The target is an RNA pseudouridylate synthase from Bacillota, or possibly one domain of it: MKILYEDAVMLAAVKPQGMPAQADKTGDLDLLSALEEYTGQPLGLLHRLDRPVGGVMLFAKEKRAEAFLAKEIQEHRLKKAYLTVLCGRLPAAEGGLEDYLLKNARTNLSEVVSKERKGAKRAALRYRRLAEEETEQGVLTLAEIELETGRHHQIRVQTAHAGVPIWGDKKYNKGVPKRGKTEIALWSYRLEGIHPDTKQPFSFTAKPEGEPFSLFSEELTEL

The starting binder is a 64-residue helical minibinder: MSEEQRDFARVFAQAMRNMARRGASPEERYRLLYRFAKFARRYYPDPEELDRLLQEIFEELRRQ

Modelled complex:
Amino acid sequence: MKILYEDAVMLAAVKPQGMPAQADKTGDLDLLSALEEYTGQPLGLLHRLDRPVGGVMLFAKEKRAEAFLAKEIQEHRLKKAYLTVLCGRLPAAEGGLEDYLLKNARTNLSEVVSKERKGAKRAALRYRRLAEEETEQGVLTLAEIELETGRHHQIRVQTAHAGVPIWGDKKYNKGVPKRGKTEIALWSYRLEGIHPDTKQPFSFTAKPEGEPFSLFSEELTEL
Amino acid sequence: MSEEQRDFARVFAQAMRNMARRGASPEERYRLLYRFAKFARRYYPDPEELDRLLQEIFEELRRQ
């Protein structure tokens, strides 16, 4: 975990892959608890990343800043971008996915359903293809994803439904063993928003490292 | 040892220093260390990587 930015009202950090964002029933070390000890104070959790997903996260250090940033997230004024490596080809260099998702509370998995299904929630994202790489296992696509919505497992289930599941996704990519050391190729790359006090724009970025992102090191360097 | 591991060691060492400064109990300090060790063993299973991470934490604590 790395501190990207810290002032009196907010903190941006890099979550390691495999670390929970907050305490759960496993009792494993979580990022929120570690950062609360690091700062010596309580922090506001503004958003979450799935346990295997790494990258940029933003925390509030004051209740007023927490309320401000939570509203910016709710109103879609905080922009979240992800990097991912997909198994397969996207149909275009730019596009979007729009689906309706239903979370199964027993399995903790999401699935694409019809919009008429009771409890279905709209899930939308935009994508930009950055590169493709031919491999012995097929085509891998590096893509940037911008979320319009933030549904449970959204990127993972929508890309799998579109026939381009995320490399290393143990839950939504049938080609990936459930046991093993591979981590999902999904990374919170950039958060952009407005500072709670100064009202100046901020942009926090962190690039992923390691397999399979290393196949695209030249493209990632140019970002 | 990766830059990510160095950054992790730095943040964790600072957390340990802050616990000491605020007078955290031995039980609180042990609990944080135990949770860290459990995470490190799971996600850095290579013994050499783990040893390097521990060495970096000790070096960070000495810089205090």

The site on the target includes Met1, strand residues Lys2 and Ile3, loops at Pro16 to Met19 and Gly27 to Asp30, and a helical stretch bearing Ala34, Glu37 and Tyr38. The binder meets it with its first and second helices. All structures here are computed, and each effect on binding is a judgment from the modelled interface, not a measurement.

Each step mutates the parent sequence, the best binder so far. Mutated residues always belong to the binder.

Step 1. If we combine Ala15 to Phe, Arg35 to Met and Phe39 to Trp, does the binder hold the target any differently?

Prediction: Yes, it loses much of its hold, and no reliable binding arrangement emerges. In the parent, Ala15 rests against target Glu37 and Phe39 against target Met19, so larger rings may not fit. Met also cannot reproduce Arg35's salt bridge to target Asp30 or its hydrogen bonds to the backbone of target Gly27 and Asp28. Any of these could be responsible.

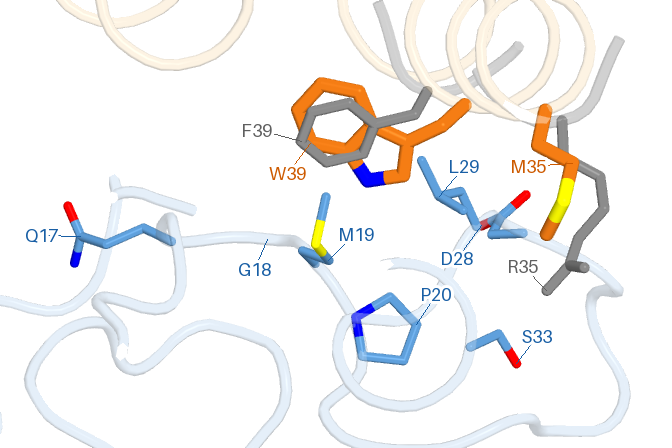
Phe39 to Trp and Arg35 to Met near target Met19, Asp28 and Leu29, with old side chains gray, new ones orange and target residues blue. Only one of the repeated predictions is pictured each time, with dashes for its possible hydrogen bonds; only those that persist from model to model count as bonds in the text.

Step 2. Would Phe8 to Met help or hurt the interaction?

Prediction: It helps. In the first helix, Phe8 lies against target Met1, Met19 and Leu29. Met8 keeps only the Met1 contact, including the hydrogen bond between their backbones. Reduced contact does not explain a gain, though a flexible chain may settle here more easily than a rigid ring. This variant becomes the parent sequence.

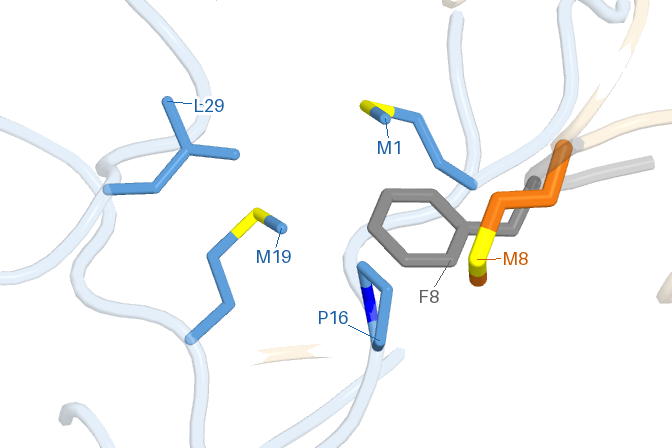
Phe8 to Met with target Met1, Pro16, Met19 and Leu29.

Step 3. Do Asp7 to His, Ala15 to Ser and Arg42 to Ser together reduce affinity?

Prediction: Yes, expected affinity falls sharply, and the binder cannot be placed with confidence. His7 removes a negative charge beside target Lys2, Ser15 adds a polar group where Ala meets target Glu37, and Ser42 gives up a salt bridge to target Asp28. This step cannot separate their effects.

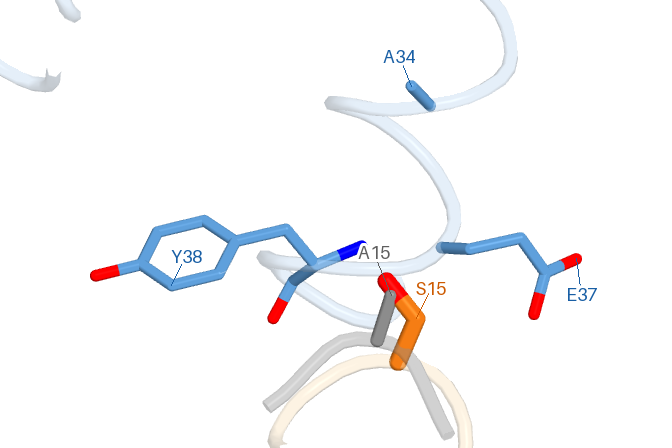
Ala15 to Ser with target Ala34, Glu37 and Tyr38.

Step 4. Would swapping the parent for the Gln14 to Met variant improve our hit?

Prediction: No, it is a setback. Both side chains lie against target Tyr38, so the contacts offer no clear reason. Gln's polar amide may suit this spot on the first helix better than a hydrophobic tip. Gln14 stays.

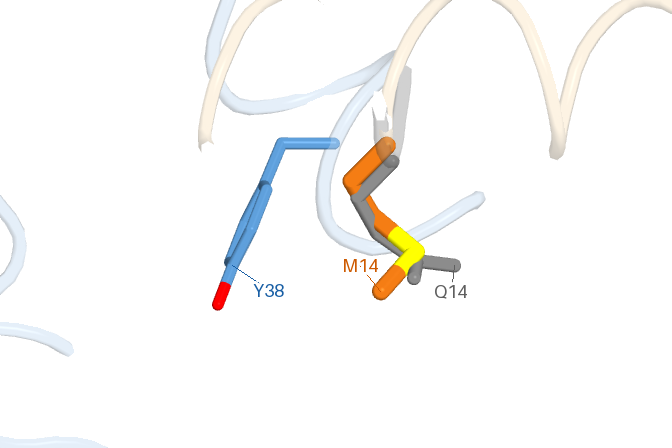
Gln14 to Met beside target Tyr38.

Step 5. Would a variant with Glu3 to Arg and Arg35 to Asn be a stronger or weaker candidate?

Prediction: Much weaker, it seems. Asn35 still touches target Leu29, but this shorter, neutral residue loses the Asp30 salt bridge and the backbone hydrogen bonds in that loop. Arg3 brings a positive charge near target Lys2, where Glu3 had no lasting contact. Both changes plausibly cost something. Elsewhere, binder Phe12 picks up target Met1 and Leu29, and binder Tyr43 trades target Pro16 for a hydrogen bond to the Gly18 backbone, without rescuing the design.

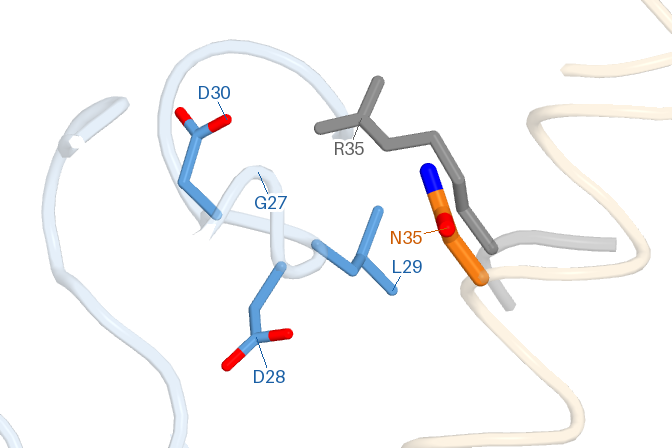
Arg35 to Asn with target Gly27, Asp28, Leu29 and Asp30.

Step 6. With Glu48 to Ala, does the binder hold on any differently?

Prediction: Not really. Position 48 is in the third helix, and neither residue engages the target, so its charge appears dispensable. The parent is kept.

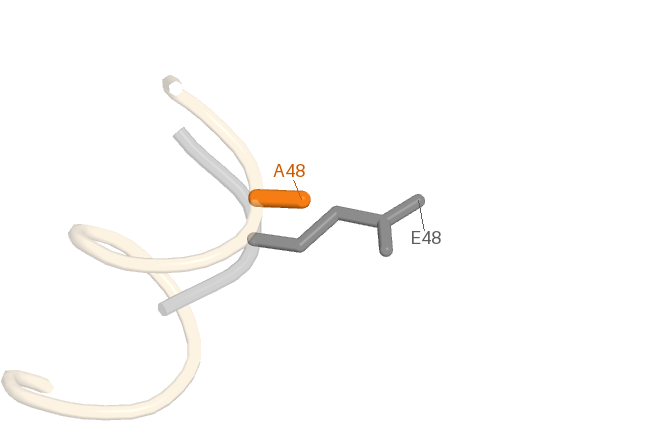
Glu48 to Ala, with no target residue close enough to draw.

Step 7. Would Val11 to Ile, Ala24 to Thr and Leu53 to Lys help or hurt?

Prediction: They hurt badly. Ile11 keeps Val's contacts with target Met1, Ile3 and Tyr38 and adds Lys2, while binder Met8 loses its backbone hydrogen bond to target Met1. Position 24, in a loop, and position 53, in the third helix, have no stable target contact before or after. These modest shifts hardly explain so large a loss.

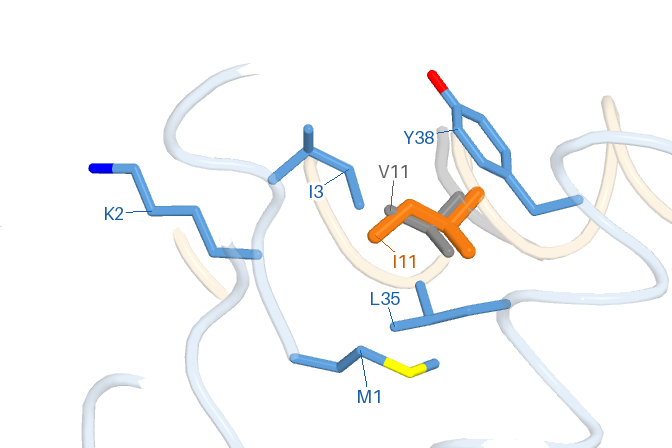
Val11 to Ile with target Met1, Lys2, Ile3, Leu35 and Tyr38.

Step 8. Does Leu53 to Lys alone reduce affinity?

Prediction: Yes, modelled affinity drops steeply, although neither residue contacts the target. Leu53 may help pack the binder's own helices, where a charged Lys could disturb the fold that presents the binding face. This mutation alone could account for step 7.

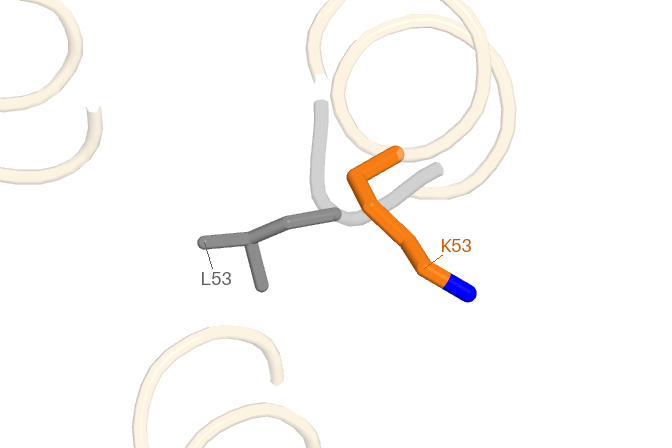
Leu53 to Lys, with no target residue close enough to draw.

Step 9. Would a variant with Val11 to Ile, Arg17 to Lys and Arg21 to Ala improve our hit?

Prediction: No, it is a lateral change. Ile11 touches target Met1, Ile3 and Tyr38 just as Val does, and binder Met8 again loses its backbone hydrogen bond. Positions 17 and 21 in the first helix stay out of the interface. The hydrophobic patch seems to tolerate Ile, but the parent is retained.

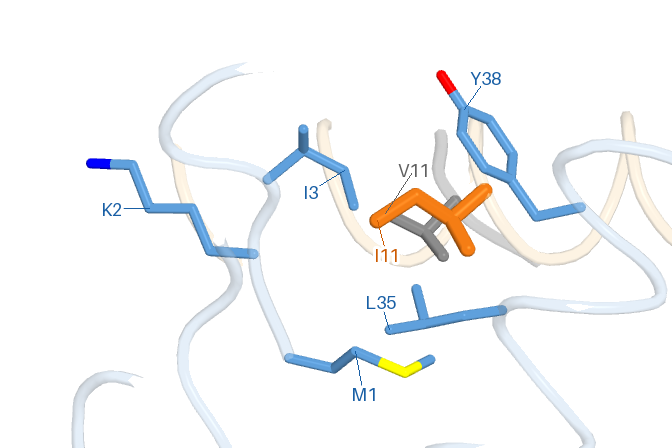
Val11 to Ile among target Met1, Lys2, Ile3, Leu35 and Tyr38.

Step 10. Would the Arg22 to His variant be a stronger or weaker candidate?

Prediction: Weaker, it seems. At the end of the first helix, Arg22 forms a salt bridge with target Glu37. His, shorter and mostly uncharged, rests against target Gly40 instead, which is probably a poor exchange for the charge pair.

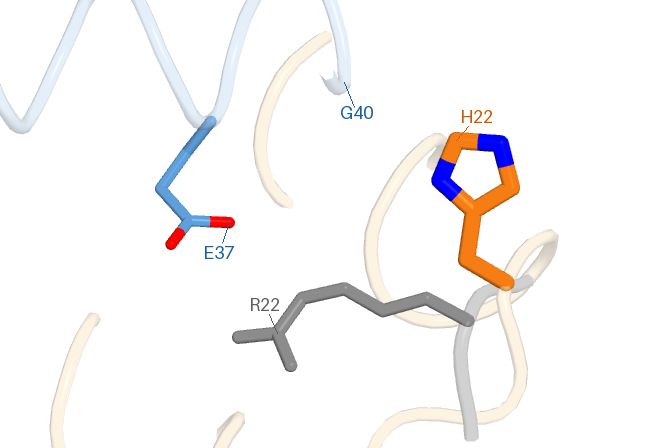
Arg22 to His with target Glu37 and Gly40.

Step 11. If we introduce Asp7 to Leu, Phe39 to Tyr and Tyr43 to Arg, does the hold change?

Prediction: Yes, it loosens greatly. Leu7 still touches target Lys2 but offers no opposite charge. Tyr39 keeps Phe's contacts with target Pro16 and Met19 while bringing a hydroxyl to these nonpolar partners. Arg43 loses the contact that Tyr makes with target Pro16. That is the most visible loss, but none of the three is tested alone.

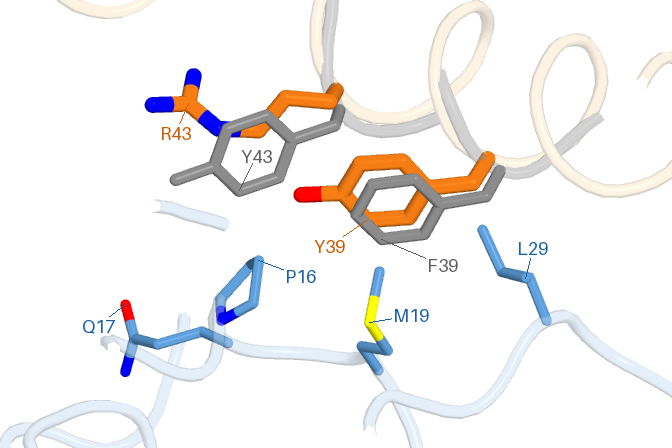
Phe39 to Tyr and Tyr43 to Arg with target Pro16, Gln17, Met19 and Leu29.

Step 12. Would Gln14 to Thr with Arg22 to Lys help or hurt?

Prediction: They hurt. Thr14 stays against target Tyr38, but Lys22 does not maintain the salt bridge to target Glu37, and binder Asn18 loses a hydrogen bond to that residue's backbone. Together with step 10, this suggests that Arg's reach and broad charged tip matter, although Thr14 may share the blame.

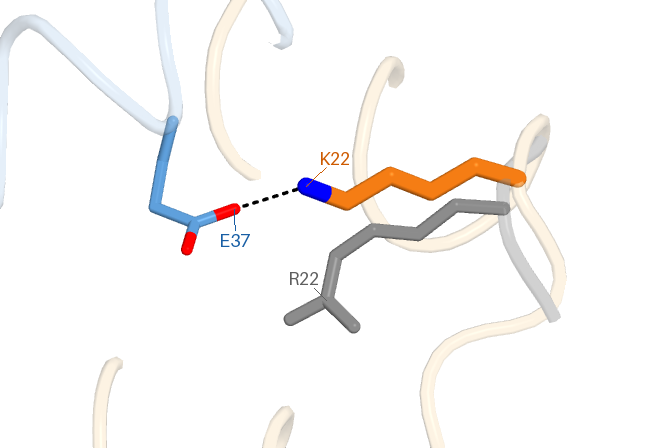
Arg22 to Lys near target Glu37.

Step 13. Does pairing Val11 to Ile with Leu32 to Phe reduce affinity?

Prediction: No, computed affinity increases. In the second helix, Leu32 only grazes target Leu29 and Glu37, whereas Phe32 sits against both and reaches Ala34, apparently filling spare room. Ile11 adds target Lys2 to Val's contacts, and a hydrogen bond to the target Met1 backbone now comes from binder Glu4 instead of Met8. Step 9 hints that Phe32 matters more than Ile11, but Phe32 is not tested alone. Both mutations enter the parent sequence.

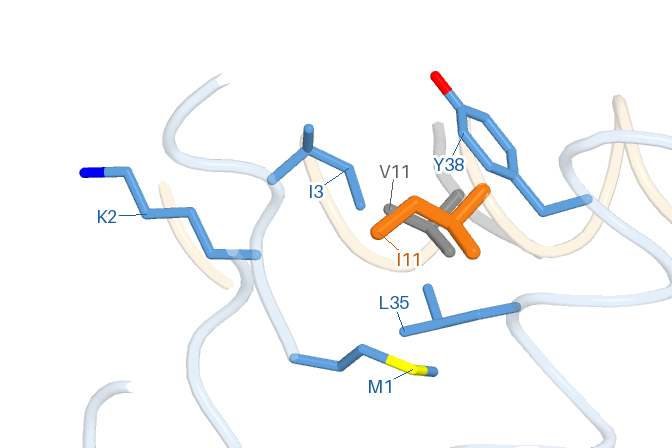
Val11 to Ile beside target Met1, Lys2, Ile3, Leu35 and Tyr38.

Step 14. Would the Arg63 to Ala variant improve our hit?

Prediction: No, it is a sideways move. Neither residue engages the target from the end of the third helix. Binder Asp7 slips away from target Lys2 at no evident cost. Arg63 stays.

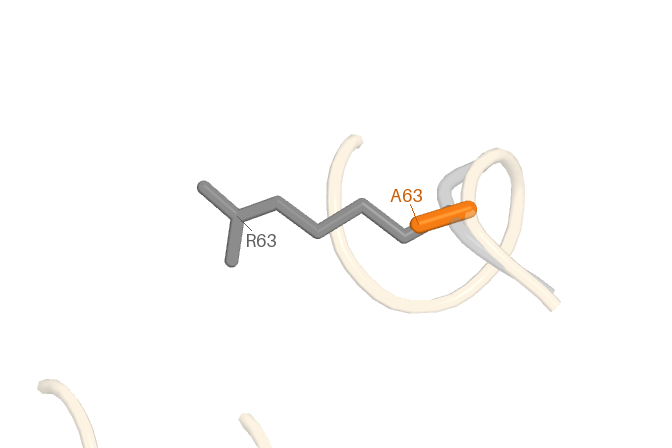
Arg63 to Ala, with no target residue close enough to draw.

Step 15. Would a variant with Glu3 to Gln, Arg10 to Ala and Arg42 to Ser be a stronger or weaker candidate?

Prediction: Stronger, it seems. Positions 3 and 10 have no lasting target contact in either form. In the second helix, Arg42 pairs with target Asp28 but also lies near the positive target Arg51, and Ser42 does neither. Relief of that repulsion may outweigh the lost salt bridge, though the credit cannot be assigned to one mutation. The gain comes despite binder Glu4 losing its hydrogen bond to target Met1 and binder Asn18 leaving target Gly40. It also suggests that Ser42 was not the main trouble in step 3. All three mutations are carried forward.

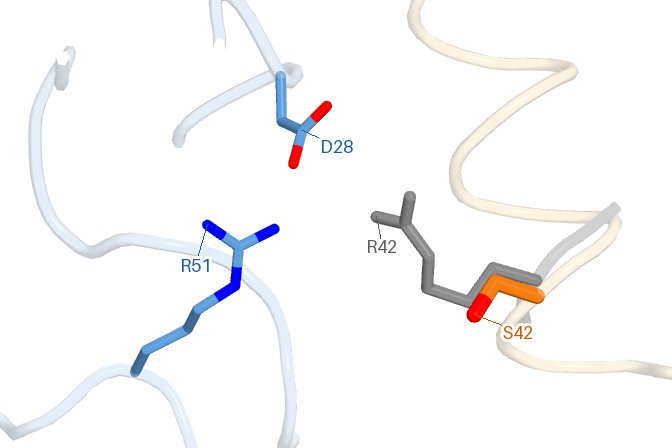
Arg42 to Ser with target Asp28 and Arg51.

Step 16. With Ser2 to Thr and Arg21 to Ala, does the binder hold on any differently?

Prediction: No, much as before. Neither position engages the target with either side chain, and Ala21 is tolerated as it was in step 9. The parent is unchanged.

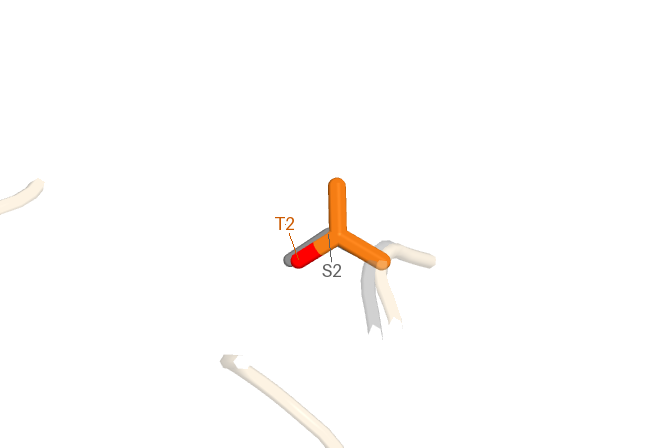
Ser2 to Thr, with no target residue close enough to draw.

Step 17. Would Arg17 to Lys, Pro26 to Glu and Glu27 to Ala help or hurt?

Prediction: Neither, really. Lys17 conserves a charge in the first helix, and the other two shift a negative charge by one place at the start of the second. None makes a stable target contact, and none is adopted.

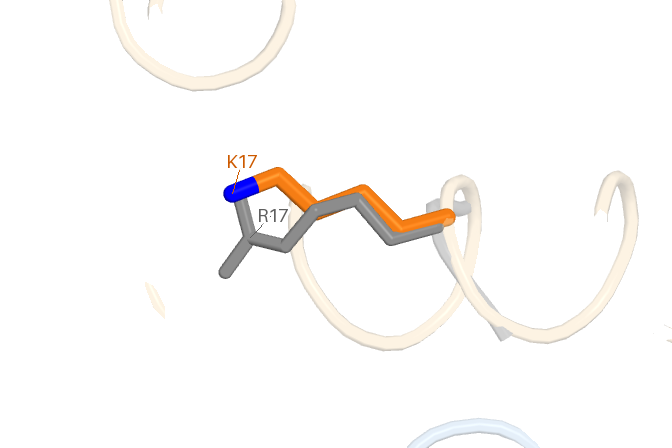
Arg17 to Lys, with no target residue close enough to draw.

Step 18. Does Tyr34 to Asn reduce affinity?

Prediction: No, expected affinity holds steady. Although next to binder Arg35, position 34 does not engage the target as either Tyr or Asn, so the ring seems unnecessary. The parent is kept.

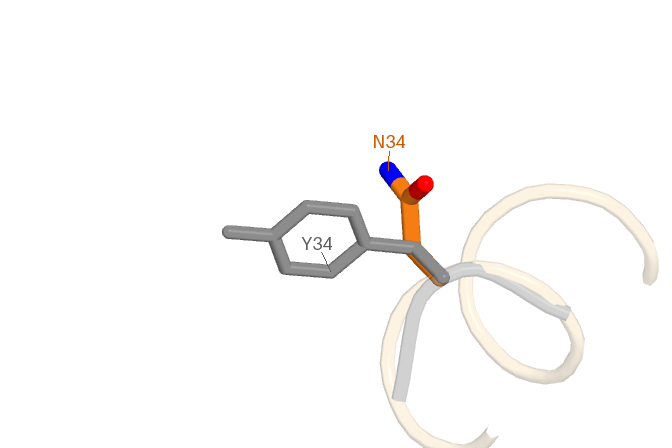
Tyr34 to Asn, with no target residue close enough to draw.

The best design is the one from step 15, carrying Glu3 to Gln, Phe8 to Met, Arg10 to Ala, Val11 to Ile, Leu32 to Phe and Arg42 to Ser. Its interface is modelled with confidence, and it is predicted to bind far better than the starting design.

Its sequence is: MSQEQRDMAAIFAQAMRNMARRGASPEERYRFLYRFAKFARSYYPDPEELDRLLQEIFEELRRQ

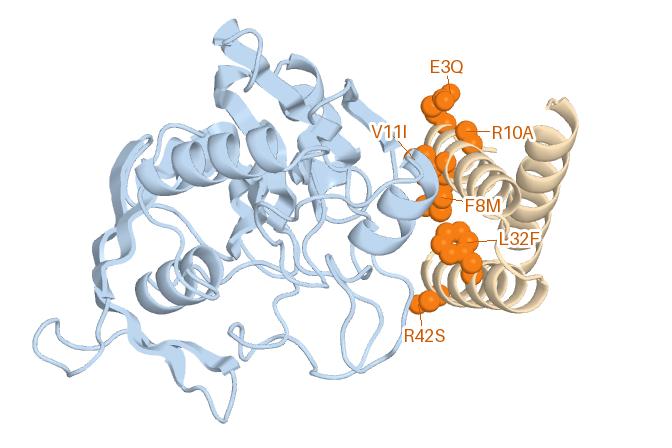
The whole final complex, with the target pale blue, the binder pale orange and side chains that differ from the start shown as orange spheres.

For this target, the predictions favor a hydrophobic centre with well-placed polar residues around it. On the binder's first helix, that means flexible Met8 against target Met1, Ile or Val at 11 against target Met1, Ile3 and Tyr38, and Gln rather than Met at 14. Small Ala15 beside target Glu37 is worth keeping, though its replacements are only tested in combination. On the second helix, the favored design sets Phe32 against target Leu29, Ala34 and Glu37, Phe36 against Leu29, Phe39 against Pro16 and Met19, and Tyr43 against Pro16.

Among the binder's polar residues, the predictions favor Arg22 for target Glu37 and Arg35 for target Asp30 and the neighbouring loop backbone. Binder Lys38 pairs with target Asp28, and binder Asn18 hydrogen bonds to the backbone of target Glu37 and Tyr38, though neither is varied here. The predictions argue against shortening either of those arginines and against putting Lys in place of binder Leu53, which probably supports the fold. More tentatively, they suggest avoiding positive charge near target Lys2 and Arg51.